# Exploring a nanobody interface on the ribonuclease P protein

The target is the ribonuclease P protein component from Paludibacter: MSNTGLSFPKKEHLTGEIRVKRLFTEGQSFLAYPLRVVFLPDEPREIPLQALFSVPKRRFKRANKRNLLKRRMREAFRLHKSSLTGVLSQKALTIDVAFTYVANEPIAFSVIERKMIEALNILKEKAV

The starting binder is a 112-residue nanobody: EVQLVESGGGLVQAGGSLRLSCVASGITIGRRVMAWYRQPPGNERDWVATINSRGTRYADSVKGRFTVSRDNAKNTLYLQMNSLEPEDTATYYCWDFRKLIWGQGTLVTVSS

Residues are numbered sequentially along each chain, not by an antibody convention. Every structure and binding outcome here is a computational prediction, with no assay behind it.

The site takes in the target's strand and loop from F39 to E46, the stretch from Q90 to I95, the C-terminal residues K126 to V128, and nearby R22, E26 and Q28. The nanobody's CDR3 lies against the mostly nonpolar patch of F39, P41, L93, I95 and A127. CDR2 meets P44 and the segment around K91, while framework residues W47 and Y37 reach Q90/K91 and V128, respectively.

Each variant is built on, and compared with, the reference, meaning the best design so far.

## 1. L100V

L100V, in CDR3, sends computed binding sharply down. The binder's leucine rests against target F39 and A127, whereas the valine variant cannot be placed reliably on the target. Valine is shorter and branches next to the backbone, which may suit this spot poorly, but there are no trustworthy new contacts to confirm that.

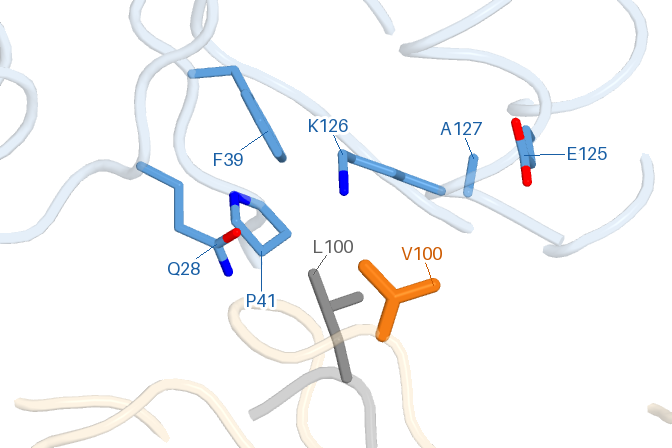
L100V near target F39, P41 and A127, with the old side chain in gray, the new one in orange and target residues in blue. Only one of the repeated predictions is pictured each time, with dashes for its possible hydrogen bonds; only those that persist from model to model count as bonds in the text.

## 2. L100Y

With L100Y, predicted affinity decreases. Tyrosine lies against target K126 instead of F39 and A127. Binder Y37 gains a hydrogen bond to the A127 backbone and packing against V128, but these apparently do not make up for leucine's nonpolar fit.

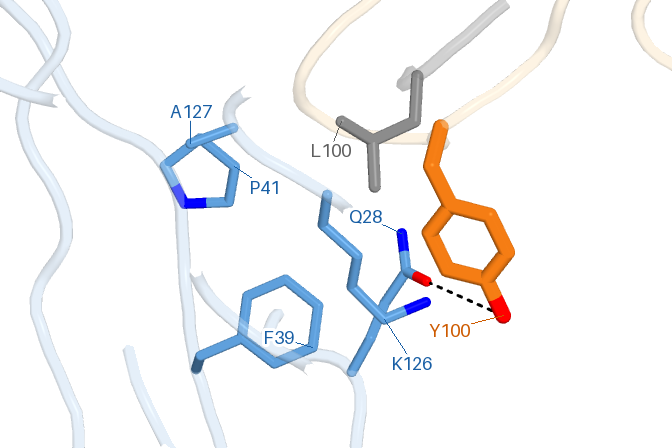
L100Y beside target F39, K126 and A127.

## 3. W95Y

W95Y, also in CDR3, is predicted to be strongly deleterious. Tryptophan covers target L93 and A127; with tyrosine, no dependable binding geometry emerges. A smaller, more polar ring may be unable to span those two nonpolar residues.

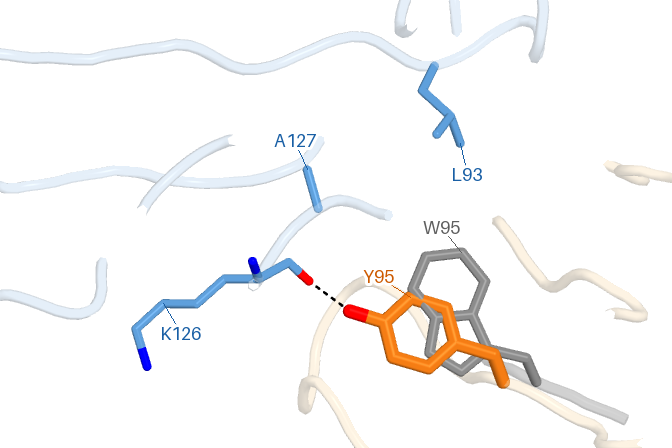
W95Y with target L93, K126 and A127.

## 4. R54A

Computed binding goes down with R54A in CDR2. The arginine leans on target P44, and alanine keeps no consistent contact. Arginine offers a long hydrocarbon stem as well as a charge, and losing that surface against the proline ring is a plausible cause.

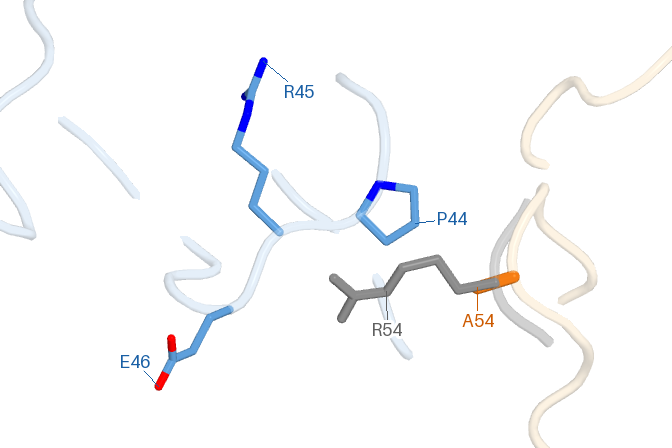
R54A next to target P44, R45 and E46.

## 5. N52Y

For N52Y in CDR2, predicted affinity decreases steeply. The compact asparagine sits against target P44, while the tyrosine variant yields no credible complex. The ring may simply be too large for the space beside this loop.

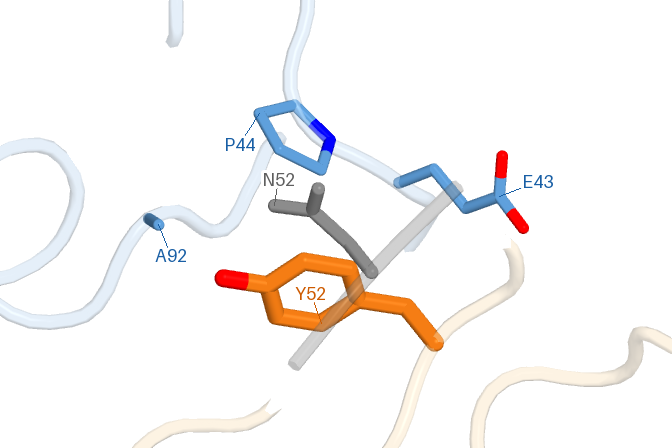
N52Y among target E43, P44 and A92.

## 6. L100G

L100G is predicted to be deleterious. Glycine has no side chain to meet target F39 and A127, and binder W95 and F97 both lose their hold on A127 too. This suggests that leucine helps seat its CDR3 neighbours. The contacts do not explain why glycine costs less than valine.

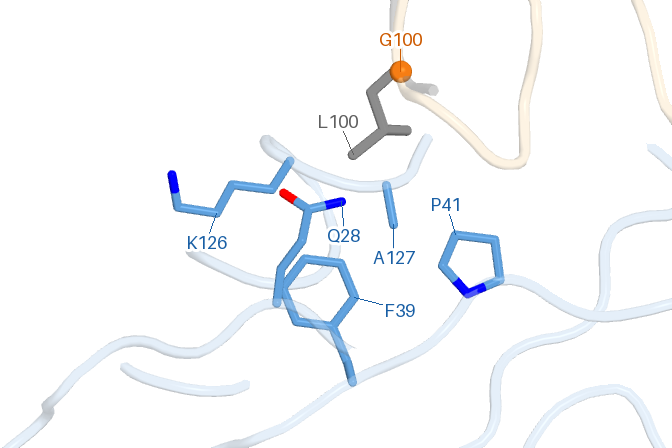
L100G in the vicinity of target F39, P41 and A127.

## 7. T50N

T50N, in CDR2, brings a large drop in computed binding. Threonine hydrogen-bonds to the backbone of target K91, and the asparagine variant's placement is too uncertain to read. Asparagine can also form hydrogen bonds, but its polar atoms sit farther out, perhaps beyond the spacing this backbone allows.

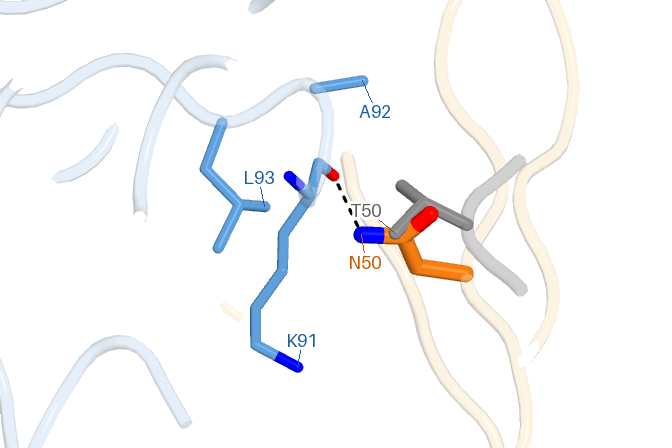
T50N alongside target K91, A92 and L93.

## 8. R57V

Predicted affinity increases with R57V in CDR2, and this variant becomes the reference. Arginine hydrogen-bonds to the backbone of target S89 and Q90 and touches A92; valine keeps only the A92 packing.

Those hydrogen bonds are evidently dispensable in the model. A long, flexible side chain is costly to immobilize, and a positive charge near target K91 may be unwelcome, so a small nonpolar group could make the same packing contact more cheaply.

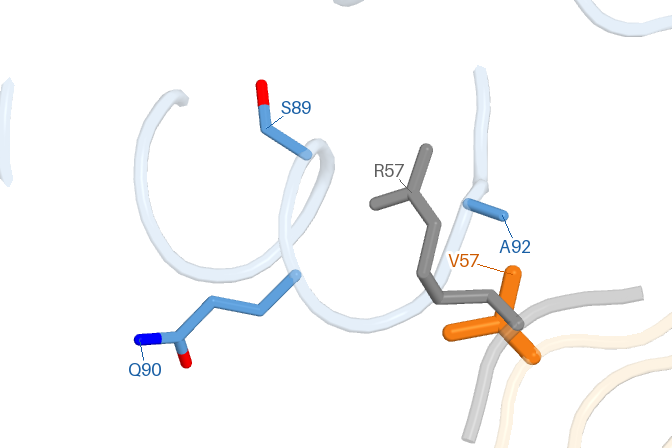
R57V with target S89, Q90 and A92.

## 9. L100F

Computed binding goes down sharply with L100F. In the current reference, leucine contacts target F39 and P41. Phenylalanine keeps both and adds K126, and binder Y37 gains packing against V128, but binder W95 loses A127. The ring may disturb the fit of its neighbours, although the contacts hardly account for so large a penalty.

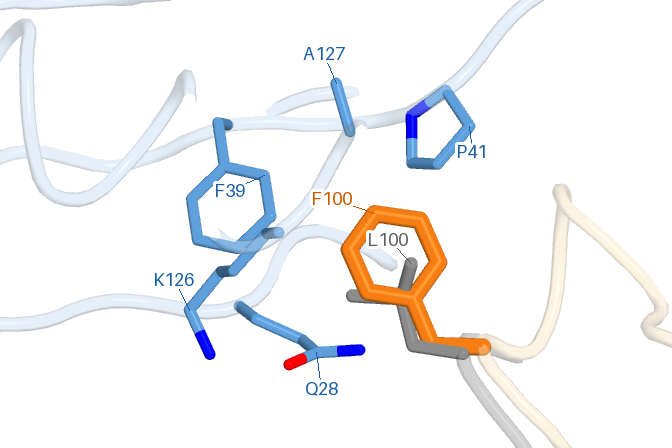
L100F near target F39, P41, K126 and A127.

## 10. K99N

K99N, in CDR3, is predicted to be beneficial and joins R57V in the reference. Lysine and asparagine both only graze target Q28, so direct contacts offer no explanation. Removing a positive charge could help against a target this rich in lysine and arginine, but that is conjecture.

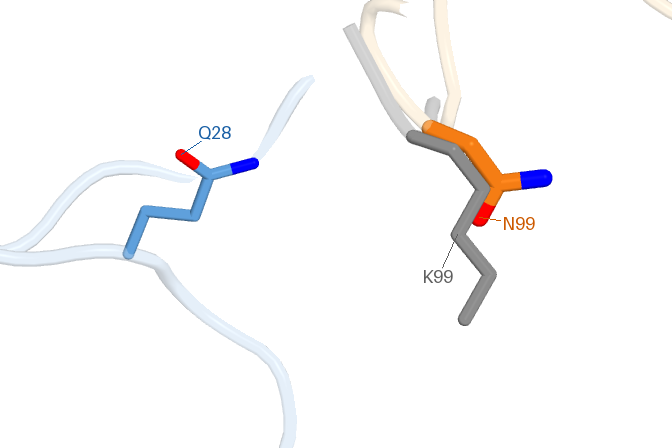
K99N beside target Q28.

## 11. V33T

With V33T in CDR1, computed binding goes up, and the reference now carries R57V, K99N and V33T. Valine merely brushes target D42, E43, P44 and L93. Threonine makes two hydrogen bonds with E43, one through the binder's backbone, and binder N52 gains a hydrogen bond to the A92 backbone.

Threonine keeps nearly the shape of valine while replacing a methyl with a hydroxyl. That probably lets it engage this acidic loop without needing more room.

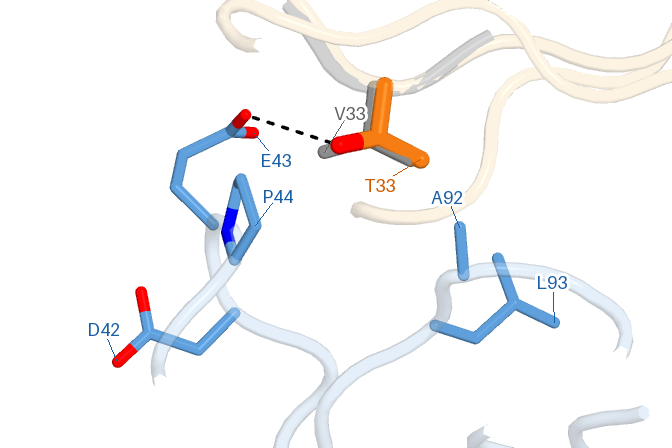
V33T with target D42, E43, P44 and A92.

## 12. W95E

Predicted affinity decreases greatly with W95E. Glutamate makes no lasting contact where tryptophan covers target L93 and A127, and binder F97 loses its packing against T94. Together with W95Y, this suggests that the patch needs a broad, largely nonpolar surface, which a carboxylate cannot supply.

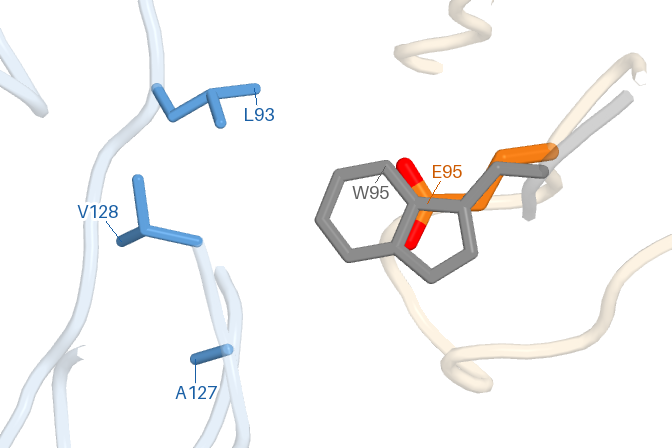
W95E facing target L93, A127 and V128.

## 13. T33P

T33P is predicted to be highly deleterious. Both hydrogen bonds to target E43 disappear, leaving proline only glancing contact with D42 and E43, and binder L100 loses P41. Proline has neither a hydroxyl nor a backbone NH to donate. Its rigid ring may also reshape the end of CDR1.

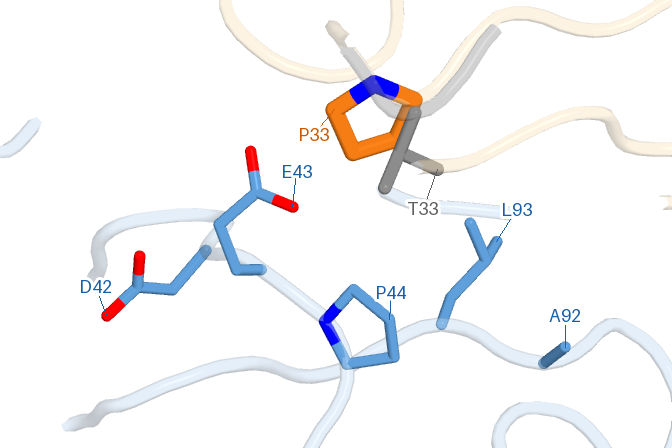
T33P next to target D42, E43 and P44.

## 14. F97M

F97M, in CDR3, drives computed binding far down. Phenylalanine nestles among target P41, L93, T94 and I95. Methionine keeps P41 and L93 but trades T94 and I95 for the acidic D42 and E43. A flexible chain straying toward the polar loop is probably a poor substitute for a flat ring in this hydrophobic spot.

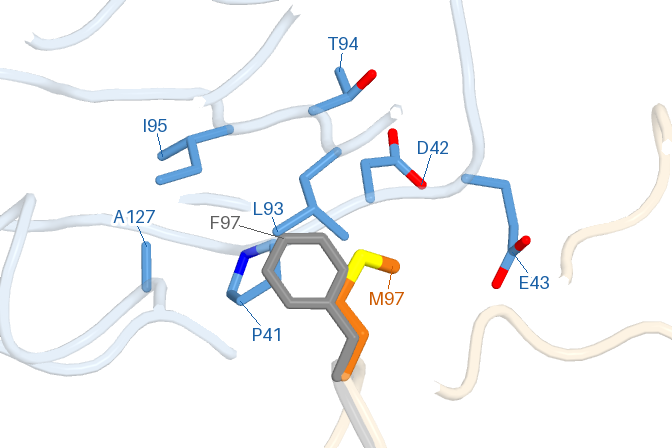
F97M among target P41, D42, E43, L93, T94 and I95.

## 15. F97S

Predicted affinity decreases with F97S. Serine scarcely reaches target P41 and L93 and misses T94 and I95 altogether. Both replacements of F97 lose that last pair, which points to the ring's fit as the useful feature. Why serine is penalized less than methionine is unclear from the contacts.

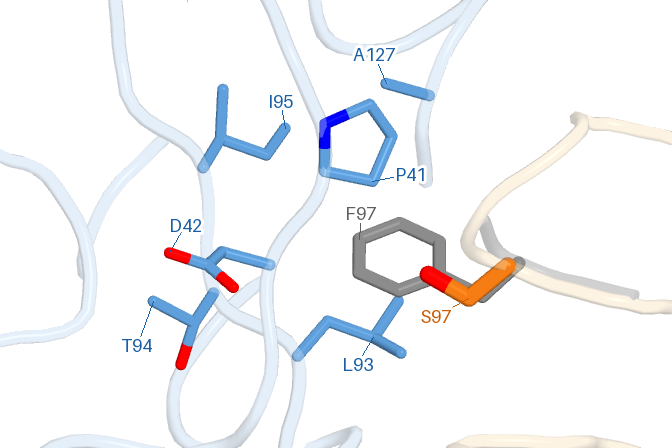
F97S with target P41, L93, T94 and I95.

## 16. T33K

T33K is predicted to be strongly deleterious. Threonine hydrogen-bonds to target E43, but the lysine variant settles into no reliable arrangement. Although lysine complements D42 and E43 in charge, its length may be hard to accommodate. Across the residues tried here, a compact hydrogen-bonding side chain appears to fit best.

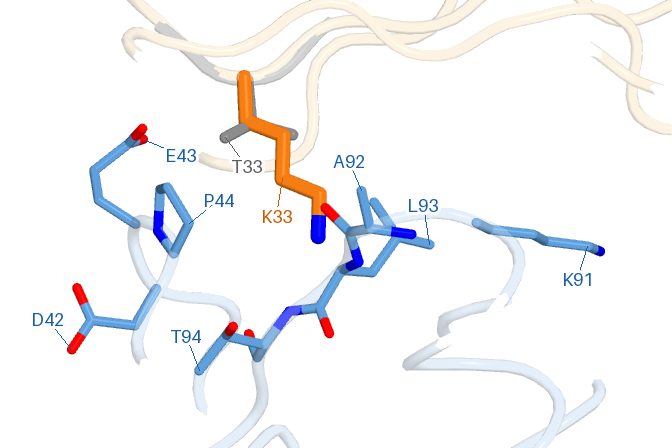
T33K laid onto the earlier design's pose, near target D42, E43, P44 and L93.

## What this target wants from a binder

The best design carries V33T, R57V and K99N. Its computed binding is far better than that of the starting nanobody, and its interface is modelled with confidence.

Its sequence is: EVQLVESGGGLVQAGGSLRLSCVASGITIGRRTMAWYRQPPGNERDWVATINSRGTVYADSVKGRFTVSRDNAKNTLYLQMNSLEPEDTATYYCWDFRNLIWGQGTLVTVSS

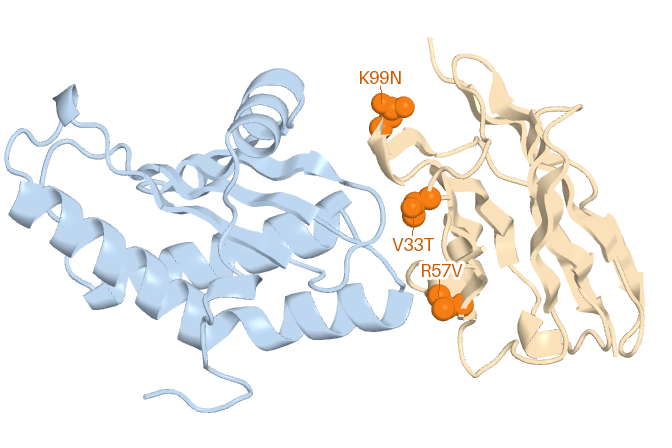
The final complex, with the target in pale blue, the binder in pale orange and the side chains that differ from the start as orange spheres.

The predictions favor a closely fitted hydrophobic CDR3. Binder W95 provides a broad ring over target L93 and A127, F97 an aromatic ring against P41, L93, T94 and I95, and L100 an aliphatic side chain against F39, P41 and A127. Every replacement tried at these positions lowers predicted affinity, even the chemically conservative ones.

Around that core, the predictions favor compact polar residues on the binder: T33 bonding to target E43, T50 to the K91 backbone, and N52 to the A92 backbone beside P44. They prefer the long arginine to alanine at binder position 54, where it lies along target P44 and R45. At 57 they prefer a small nonpolar valine against target K91 and A92, and at the peripheral position 99, asparagine over lysine.

Binder Y37 bonds to the target's V128 backbone, W47 rests on Q90 and K91, and R98 forms a salt bridge with E26 while lying near the like-charged R22. None of these three is varied, so their contributions remain untested.

The changes the predictions disfavor are shrinking the hydrophobic core or adding charge to it, placing aromatic rings at binder positions 52 or 100, lengthening T50 to asparagine, and putting proline or lysine at 33.